Designing a minibinder against 1-aminocyclopropane-1-carboxylate deaminase from Cytophagaceae

Target sequence: MFDPLWNEQNIRIFFKRDDLIHPTVSGNKWRKLKEYIRIAQDNPKKGIISFGGAYSNHLYALAYVGQMLPISCIGLIRGEELDSESNPYLSQMKAMGMELRFIDRENYRRKNIPDQFDLNDYWIIPEGGYSSQGIDGMKALVDEIQQFLAPDFLISAVGTGTTILGLAKYSNVNTLGVLCLNNEKEIEEHQHELRLDLPKLHLTKDYIFGKYASRPTELIEFCETFENQHNIPIEPTYTGKMMYGVYDLLKKKYFPEGSTLVCIHTGGIK

Starting binder: MKASIFSIIMFLDPDLTPEEKRALVEEAFDEAEKAPKASGSDESISARARFSSDGDHALHFTISYPFDLDEEIRRL

Every structure and outcome here is a computed prediction, and no binding has been measured.

1. Q: If we mutate the binder's serine 7 to asparagine and phenylalanine 11 to tyrosine, does binding suffer? A: No, predicted binding improves. Both sit on the binder's first strand, which pairs with a target strand. Binder Asn7 keeps that pairing, adds a hydrogen bond to target Arg17 and packs against Ile232. Tyr11 trades packing on target Phe2, Ile13 and Tyr247 for Trp6 and His230, and hydrogen-bonds to His230 and Tyr247. Either mutation may be responsible. This becomes the parent sequence.

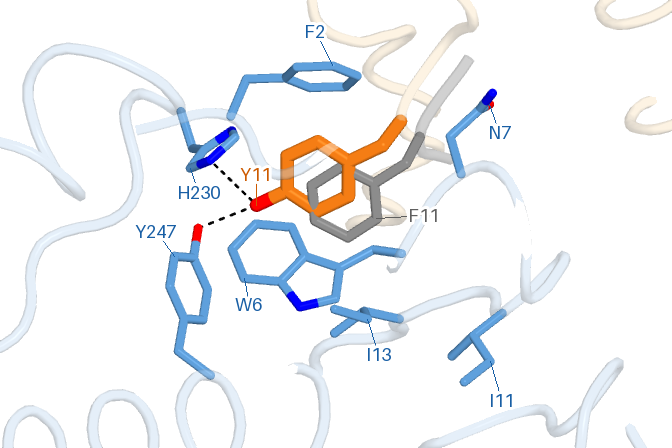
Phenylalanine 11 to tyrosine near target Trp6, His230 and Tyr247, with the old side chain gray, the new one orange and target residues blue. Here and below, any dashes link polar atoms that lie close in one sampled model; the text counts only contacts that most of the models share.

2. Q: Suppose we change glutamate 43 to alanine and phenylalanine 67 to tyrosine. Is that an upgrade? A: No, the prediction is more of a wash. Loop position 43 has no lasting target contact either way. Tyr67 rests on target Ile21 as phenylalanine does, and its hydroxyl finds no target partner. The parent sequence stays.

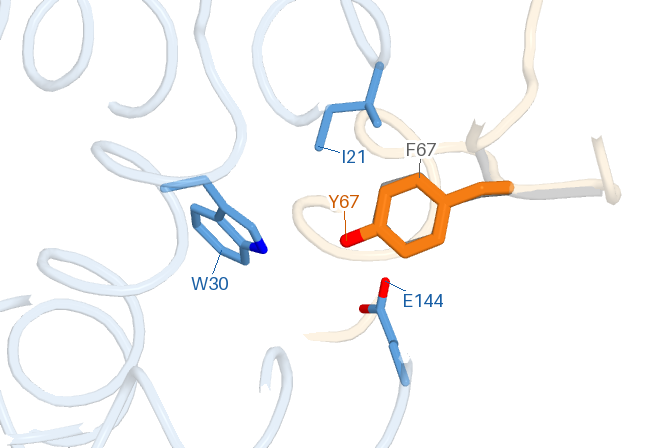
Phenylalanine 67 to tyrosine near target Ile21 and Trp30.

3. Q: After isoleucine 8 to phenylalanine and tyrosine 11 to phenylalanine, does the binder bind more or less avidly? A: Less avidly, by prediction. Phe8 keeps the contact with target Phe14 and also reaches Arg12. Phe11 still packs well but loses the hydrogen bonds to target His230 and Tyr247. The missing hydroxyl is a plausible cause, though Phe8 may contribute. Neither mutation is kept.

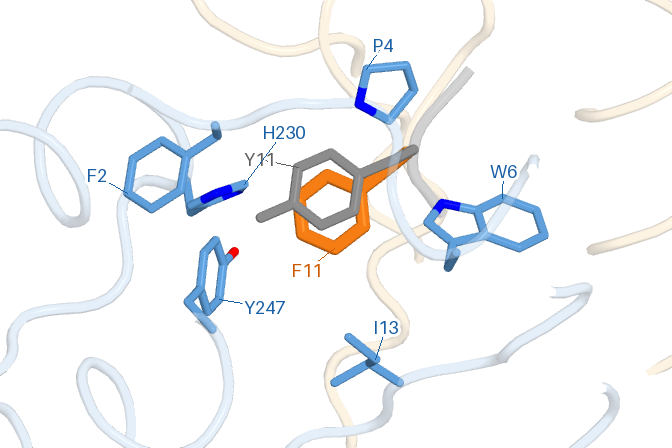
Tyrosine 11 to phenylalanine near target Trp6, Ile13, His230 and Tyr247.

4. Q: Do leucine 12 to glutamine and histidine 57 to tryptophan render the binder less effective? A: Yes, it is predicted to be less effective, and the candidate cannot be placed reliably on the target. In the parent sequence, these loop residues only graze target Asn7 and Phe2, respectively, so their contacts do not explain the decline. Both mutations are dropped.

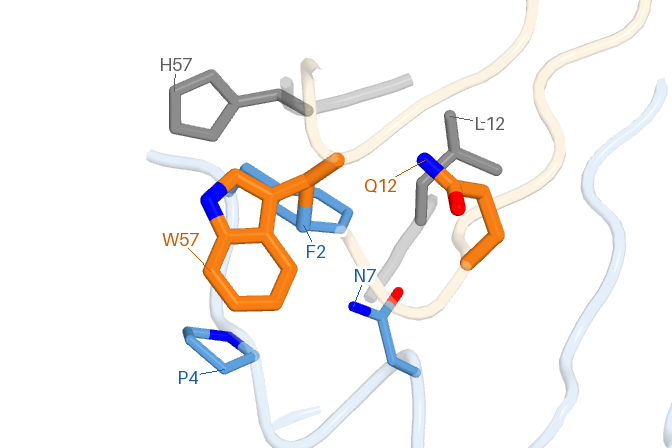
Histidine 57 to tryptophan and leucine 12 to glutamine near target Phe2, Pro4 and Asn7.

5. Q: Do aspartate 13 to proline and glutamate 72 to arginine reduce the binder's hold? A: No, the modelled hold is about the same. Pro13 replaces a backbone hydrogen bond to target Asn7 with packing. On the second helix, Arg72 merely brushes target Trp30 and Glu144, whereas glutamate packs on Trp30. These contacts may matter little, or the effects may cancel. The parent sequence stands.

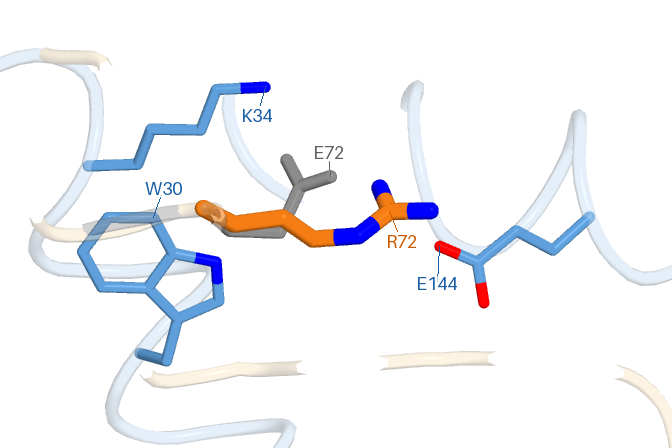
Glutamate 72 to arginine near target Trp30, Lys34 and Glu144.

6. Q: If we mutate methionine 10 to glutamine and alanine 58 to isoleucine, does binding suffer? A: No, binding is expected to improve. Neither original residue touches the target consistently. Gln10 now lies against target Arg12, a reasonable neighbor for a polar amide, while Ile58, on the third strand, just reaches target His230. Either small addition could help. This candidate becomes the parent sequence.

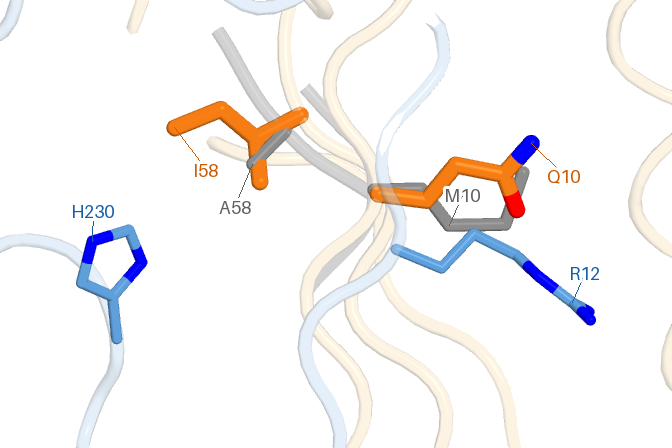
Methionine 10 to glutamine and alanine 58 to isoleucine near target Arg12 and His230.

7. Q: Suppose we swap isoleucine 8 to histidine and leucine 76 to glutamine. Is that an upgrade? A: No, a predicted downgrade. His8 still meets target Phe14, but neighboring Ile9 loses its backbone pairing with target Ile13 and its packing on Phe226. At the binder's end, Gln76 loses target Arg38 and sets a polar group against Trp30 and Ile37. Looser pairing or a poorer hydrophobic match could be responsible. We keep neither.

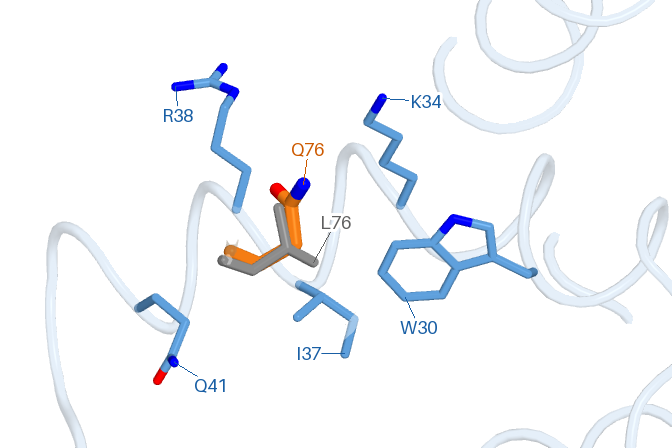
Leucine 76 to glutamine near target Trp30, Lys34, Ile37 and Arg38.

8. Q: After leucine 12 to aspartate, proline 14 to glycine and leucine 76 to methionine, is binding more or less avid? A: Far less avid, the prediction says. Position 12 loses its backbone hydrogen bond to target Asn7, and position 14 its faint touch there. Met76 keeps most of leucine's contacts but loses target Lys34. The binder shifts, and Ser4 loses its hydrogen bond to target Lys16. Perhaps a more flexible loop unsettles the adjoining strand. The parent sequence stays.

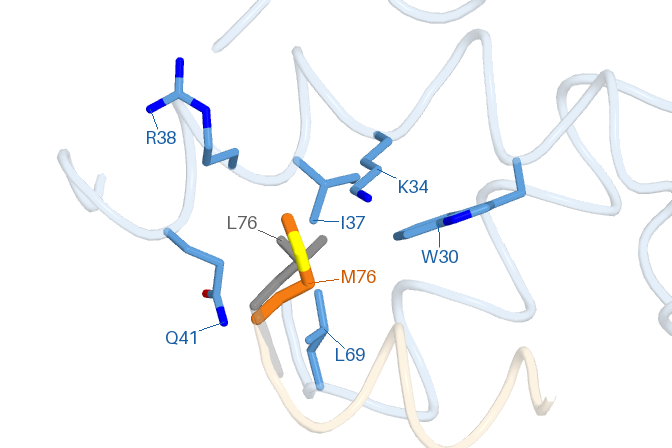
Leucine 76 to methionine near target Trp30, Lys34, Ile37 and Arg38.

9. Q: Do glutamate 31 to lysine and isoleucine 58 to threonine render the binder less effective? A: Yes, less effective in the prediction. Glu31, on the first helix, forms a salt bridge with target Arg12, and lysine puts a positive charge beside that arginine instead. Thr58 skims target His230 much as isoleucine does. Repulsion is the likelier explanation, though it is not tested alone. Both mutations are discarded.

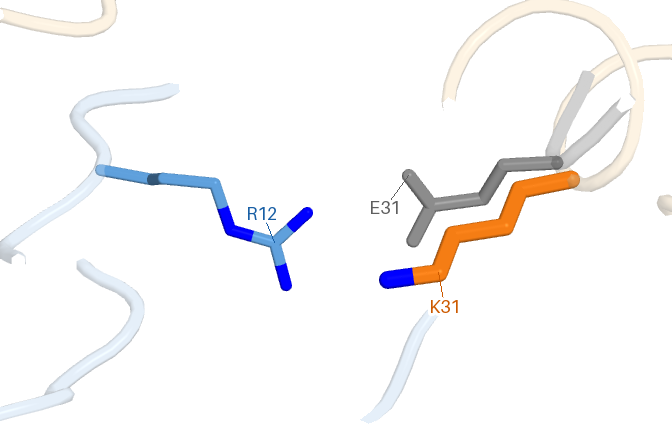
Glutamate 31 to lysine near target Arg12.

10. Q: May I ask whether tyrosine 11 to histidine and histidine 60 to glutamine reduce the hold? A: They do, and the predicted loss is large. His11 keeps target Trp6 but loses Asn7 and both packing and hydrogen bonding with Tyr247. On the third strand, Gln60 bonds to the backbone of target His230 but gives up histidine's packing there. Both positions may need a well-fitting ring. Neither mutation is kept.

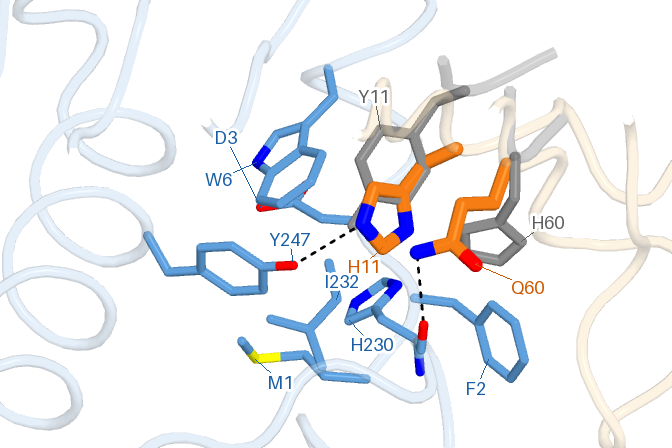
Tyrosine 11 to histidine and histidine 60 to glutamine near target Trp6, His230 and Tyr247.

11. Q: If we mutate aspartate 13 to proline, glutamate 27 to lysine and isoleucine 73 to phenylalanine, does binding suffer? A: No, computed binding improves. Position 13 still only grazes target Asn7, and position 27 stays clear of the target. On the second helix, Phe73 keeps target Trp30 and Val65 while exchanging Tyr64 and Leu69 for Ile37 and Met68. A ring plausibly suits this hydrophobic patch, but the credit cannot be assigned. All three enter the parent sequence.

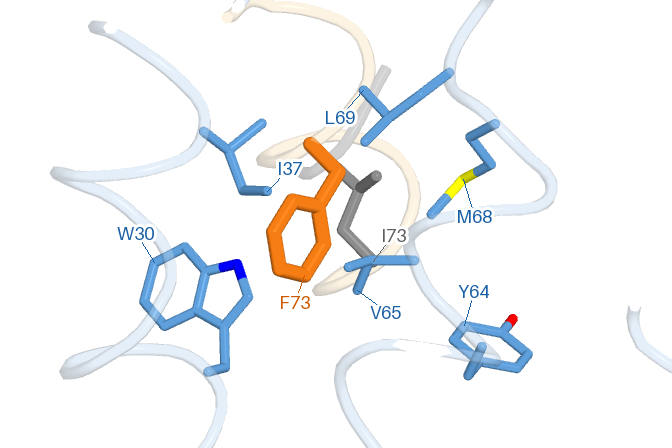
Isoleucine 73 to phenylalanine near target Trp30, Ile37, Val65 and Met68.

12. Q: Suppose we change tyrosine 11 to arginine, leucine 12 to valine and leucine 69 to isoleucine. Is that an upgrade? A: No, a steep predicted downgrade. Arg11 still lies against target Trp6 and Asn7 but loses the hydrogen bonds to His230 and Tyr247. Val12 loses the backbone bond to target Asn7, and Ile69, on the second helix, trades target Val25 for Ile21. Losing tyrosine again looks costly, though the others may share the blame. We drop all three.

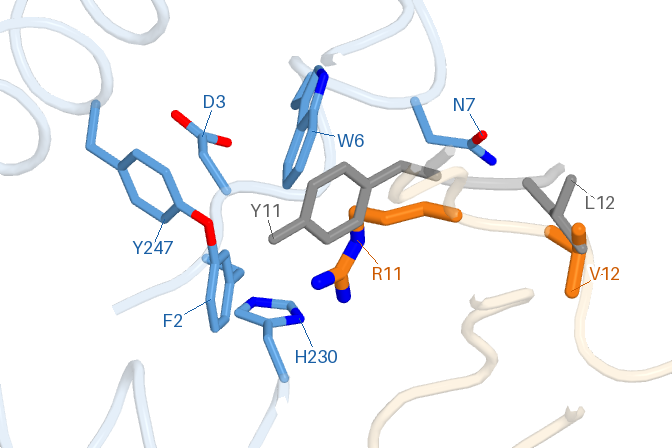
Tyrosine 11 to arginine and leucine 12 to valine near target Trp6, Asn7, His230 and Tyr247.

13. Q: After leucine 12 to asparagine and phenylalanine 73 to aspartate, does the binder bind more or less avidly? A: Far less avidly, by prediction, with no dependable bound position. Aspartate puts a charge where Phe73 meets target Trp30, Ile37, Val65 and Met68, and burying it would probably be costly. Asn12 may also disturb the loop that bonds to target Asn7. The parent sequence is unchanged.

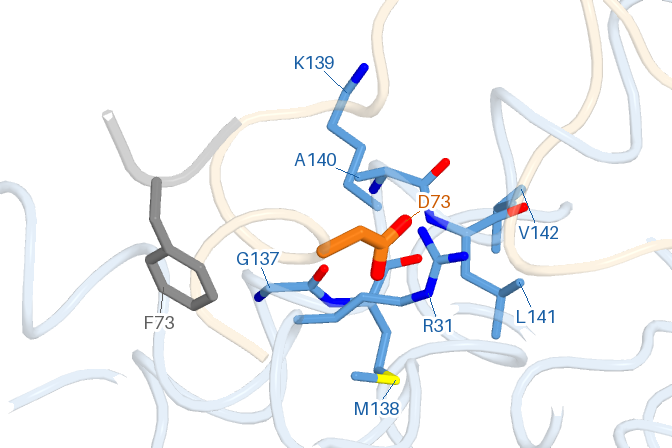
Phenylalanine 73 to aspartate, laid onto the parent sequence's pose, with target Arg31 and Gly137 through Val142 drawn.

14. Q: Do isoleucine 9 to leucine and aspartate 54 to glycine render the binder less effective? A: Yes, much less effective in the prediction, and its placement becomes uncertain. Ile9 pairs with the backbone of target Ile13 and nestles against Phe15, Phe226, His230 and Ile232. Leucine branches differently and favors strands less, so it may fit poorly. Asp54 has no stable target contact, but glycine could loosen its loop. Neither is kept.

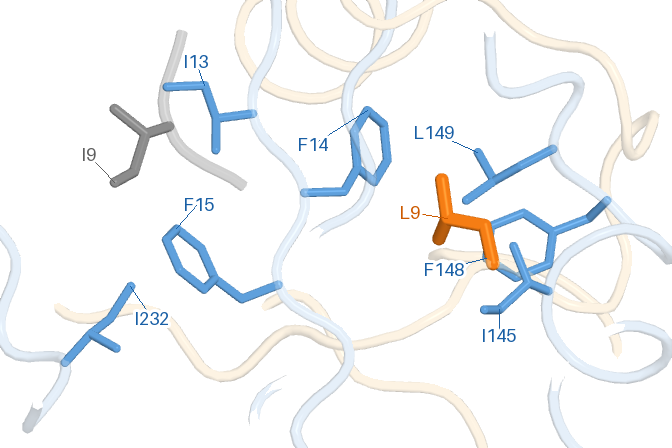
Isoleucine 9 to leucine, laid onto the parent sequence's pose, with target Ile13, Phe14, Phe15 and Ile232 drawn.

15. Q: Do proline 13 to glutamate and phenylalanine 73 to glutamine reduce the hold? A: Yes, the modelled hold falls sharply, and no trustworthy binding arrangement emerges. Pro13 has only a faint contact with target Asn7, whereas Phe73 occupies the hydrophobic patch by target Trp30. Glutamine is uncharged, so together with the aspartate result this suggests that polarity itself is unwelcome there, although both candidates carry another mutation. The parent sequence stays.

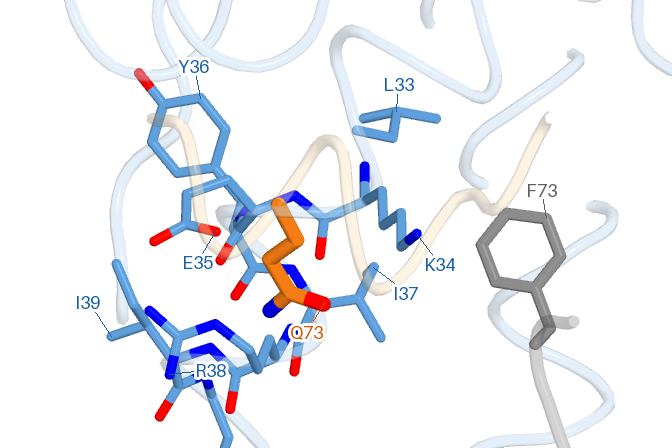
Phenylalanine 73 to glutamine, laid onto the parent sequence's pose, with target Leu33 through Ala40 drawn.

16. Q: If we mutate serine 4 to glycine, tyrosine 11 to phenylalanine and histidine 57 to phenylalanine, does binding suffer? A: Yes, predicted binding suffers. Gly4 loses serine's hydrogen bonds to target Lys16 and Glu144. Phe11 gains packing on target Phe2 and Ile13 but forfeits the bonds to His230 and Tyr247, and Phe57 loses histidine's contact with target Phe2. Extra packing apparently cannot repay these losses. None carries forward.

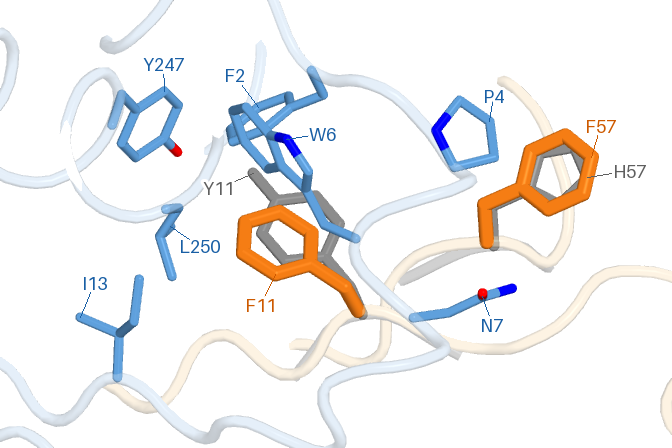
Tyrosine 11 to phenylalanine and histidine 57 to phenylalanine near target Phe2, Trp6, Ile13 and Tyr247.

17. Q: Suppose we change histidine 60 to tyrosine and phenylalanine 73 to isoleucine. Is that an upgrade? A: Yes, a predicted upgrade. Tyr60 keeps the packing and hydrogen bond with target His230 and also bonds to the backbone of Gln229. Ile73 regains target Tyr64 and Leu69 in place of Ile37 and Met68. Tyr11 loses its bond to target His230 but gains backbone pairing with Ile11. Tyrosine's longer reach may help, though the effects are not separated. Both mutations are kept.

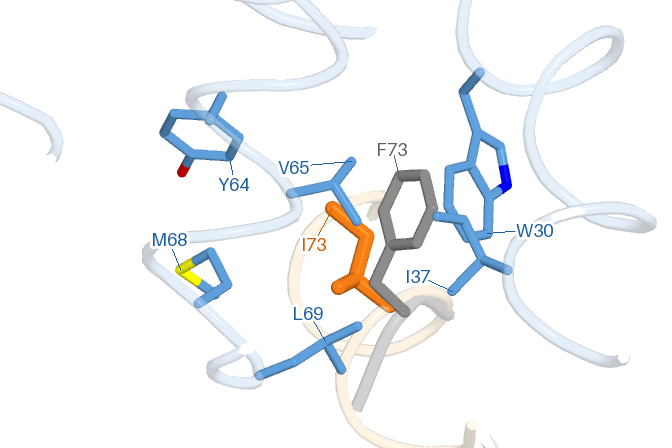
Phenylalanine 73 to isoleucine near target Trp30, Tyr64, Val65 and Leu69.

That last candidate is the best overall, with a confidently modelled interface and far better predicted binding than the start. It carries the new binder residues Asn7, Gln10, Tyr11, Pro13, Lys27, Ile58 and Tyr60.

Final binder: MKASIFNIIQYLPPDLTPEEKRALVEKAFDEAEKAPKASGSDESISARARFSSDGDHILYFTISYPFDLDEEIRRL

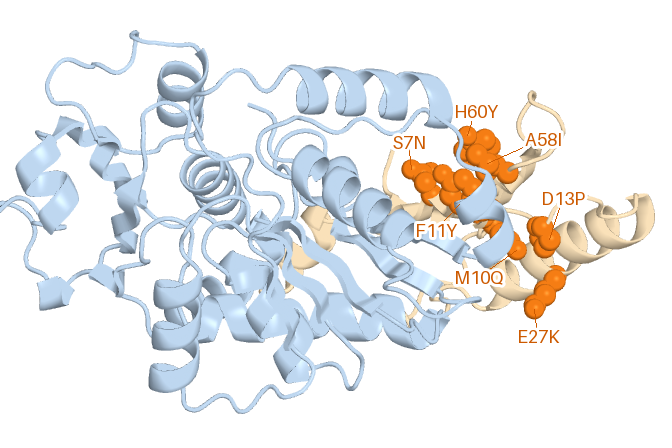
The final complex, with the target pale blue, the binder pale orange and side chains that differ from the start as orange spheres.

What does this target want? Since the mutations come in groups, each preference is an inference. The predictions favor a binder strand paired with the target backbone from Ile11 to Arg17. Along it, they favor Ser4 and binder Asn7 for hydrogen bonding to target Lys16 and Arg17, respectively, Phe6 against target Ile145 and Phe148, and branched, hydrophobic Ile8 and Ile9 beside target Phe14 and Phe15. Position 11 does best as tyrosine, with its ring on target Trp6 and a hydrogen bond to Tyr247.

Around that strand, the predictions favor acidic Glu31 facing target Arg12 and a hydrogen-bonding ring at position 60 against target His230. Near target Trp30, they favor hydrophobic side chains: leucine at binder positions 69 and 76, and isoleucine or phenylalanine at 73. They argue against polar residues at 73, a positive charge at 31, and replacing Tyr11 or Leu12, although the contacts do little to explain why position 12 needs leucine.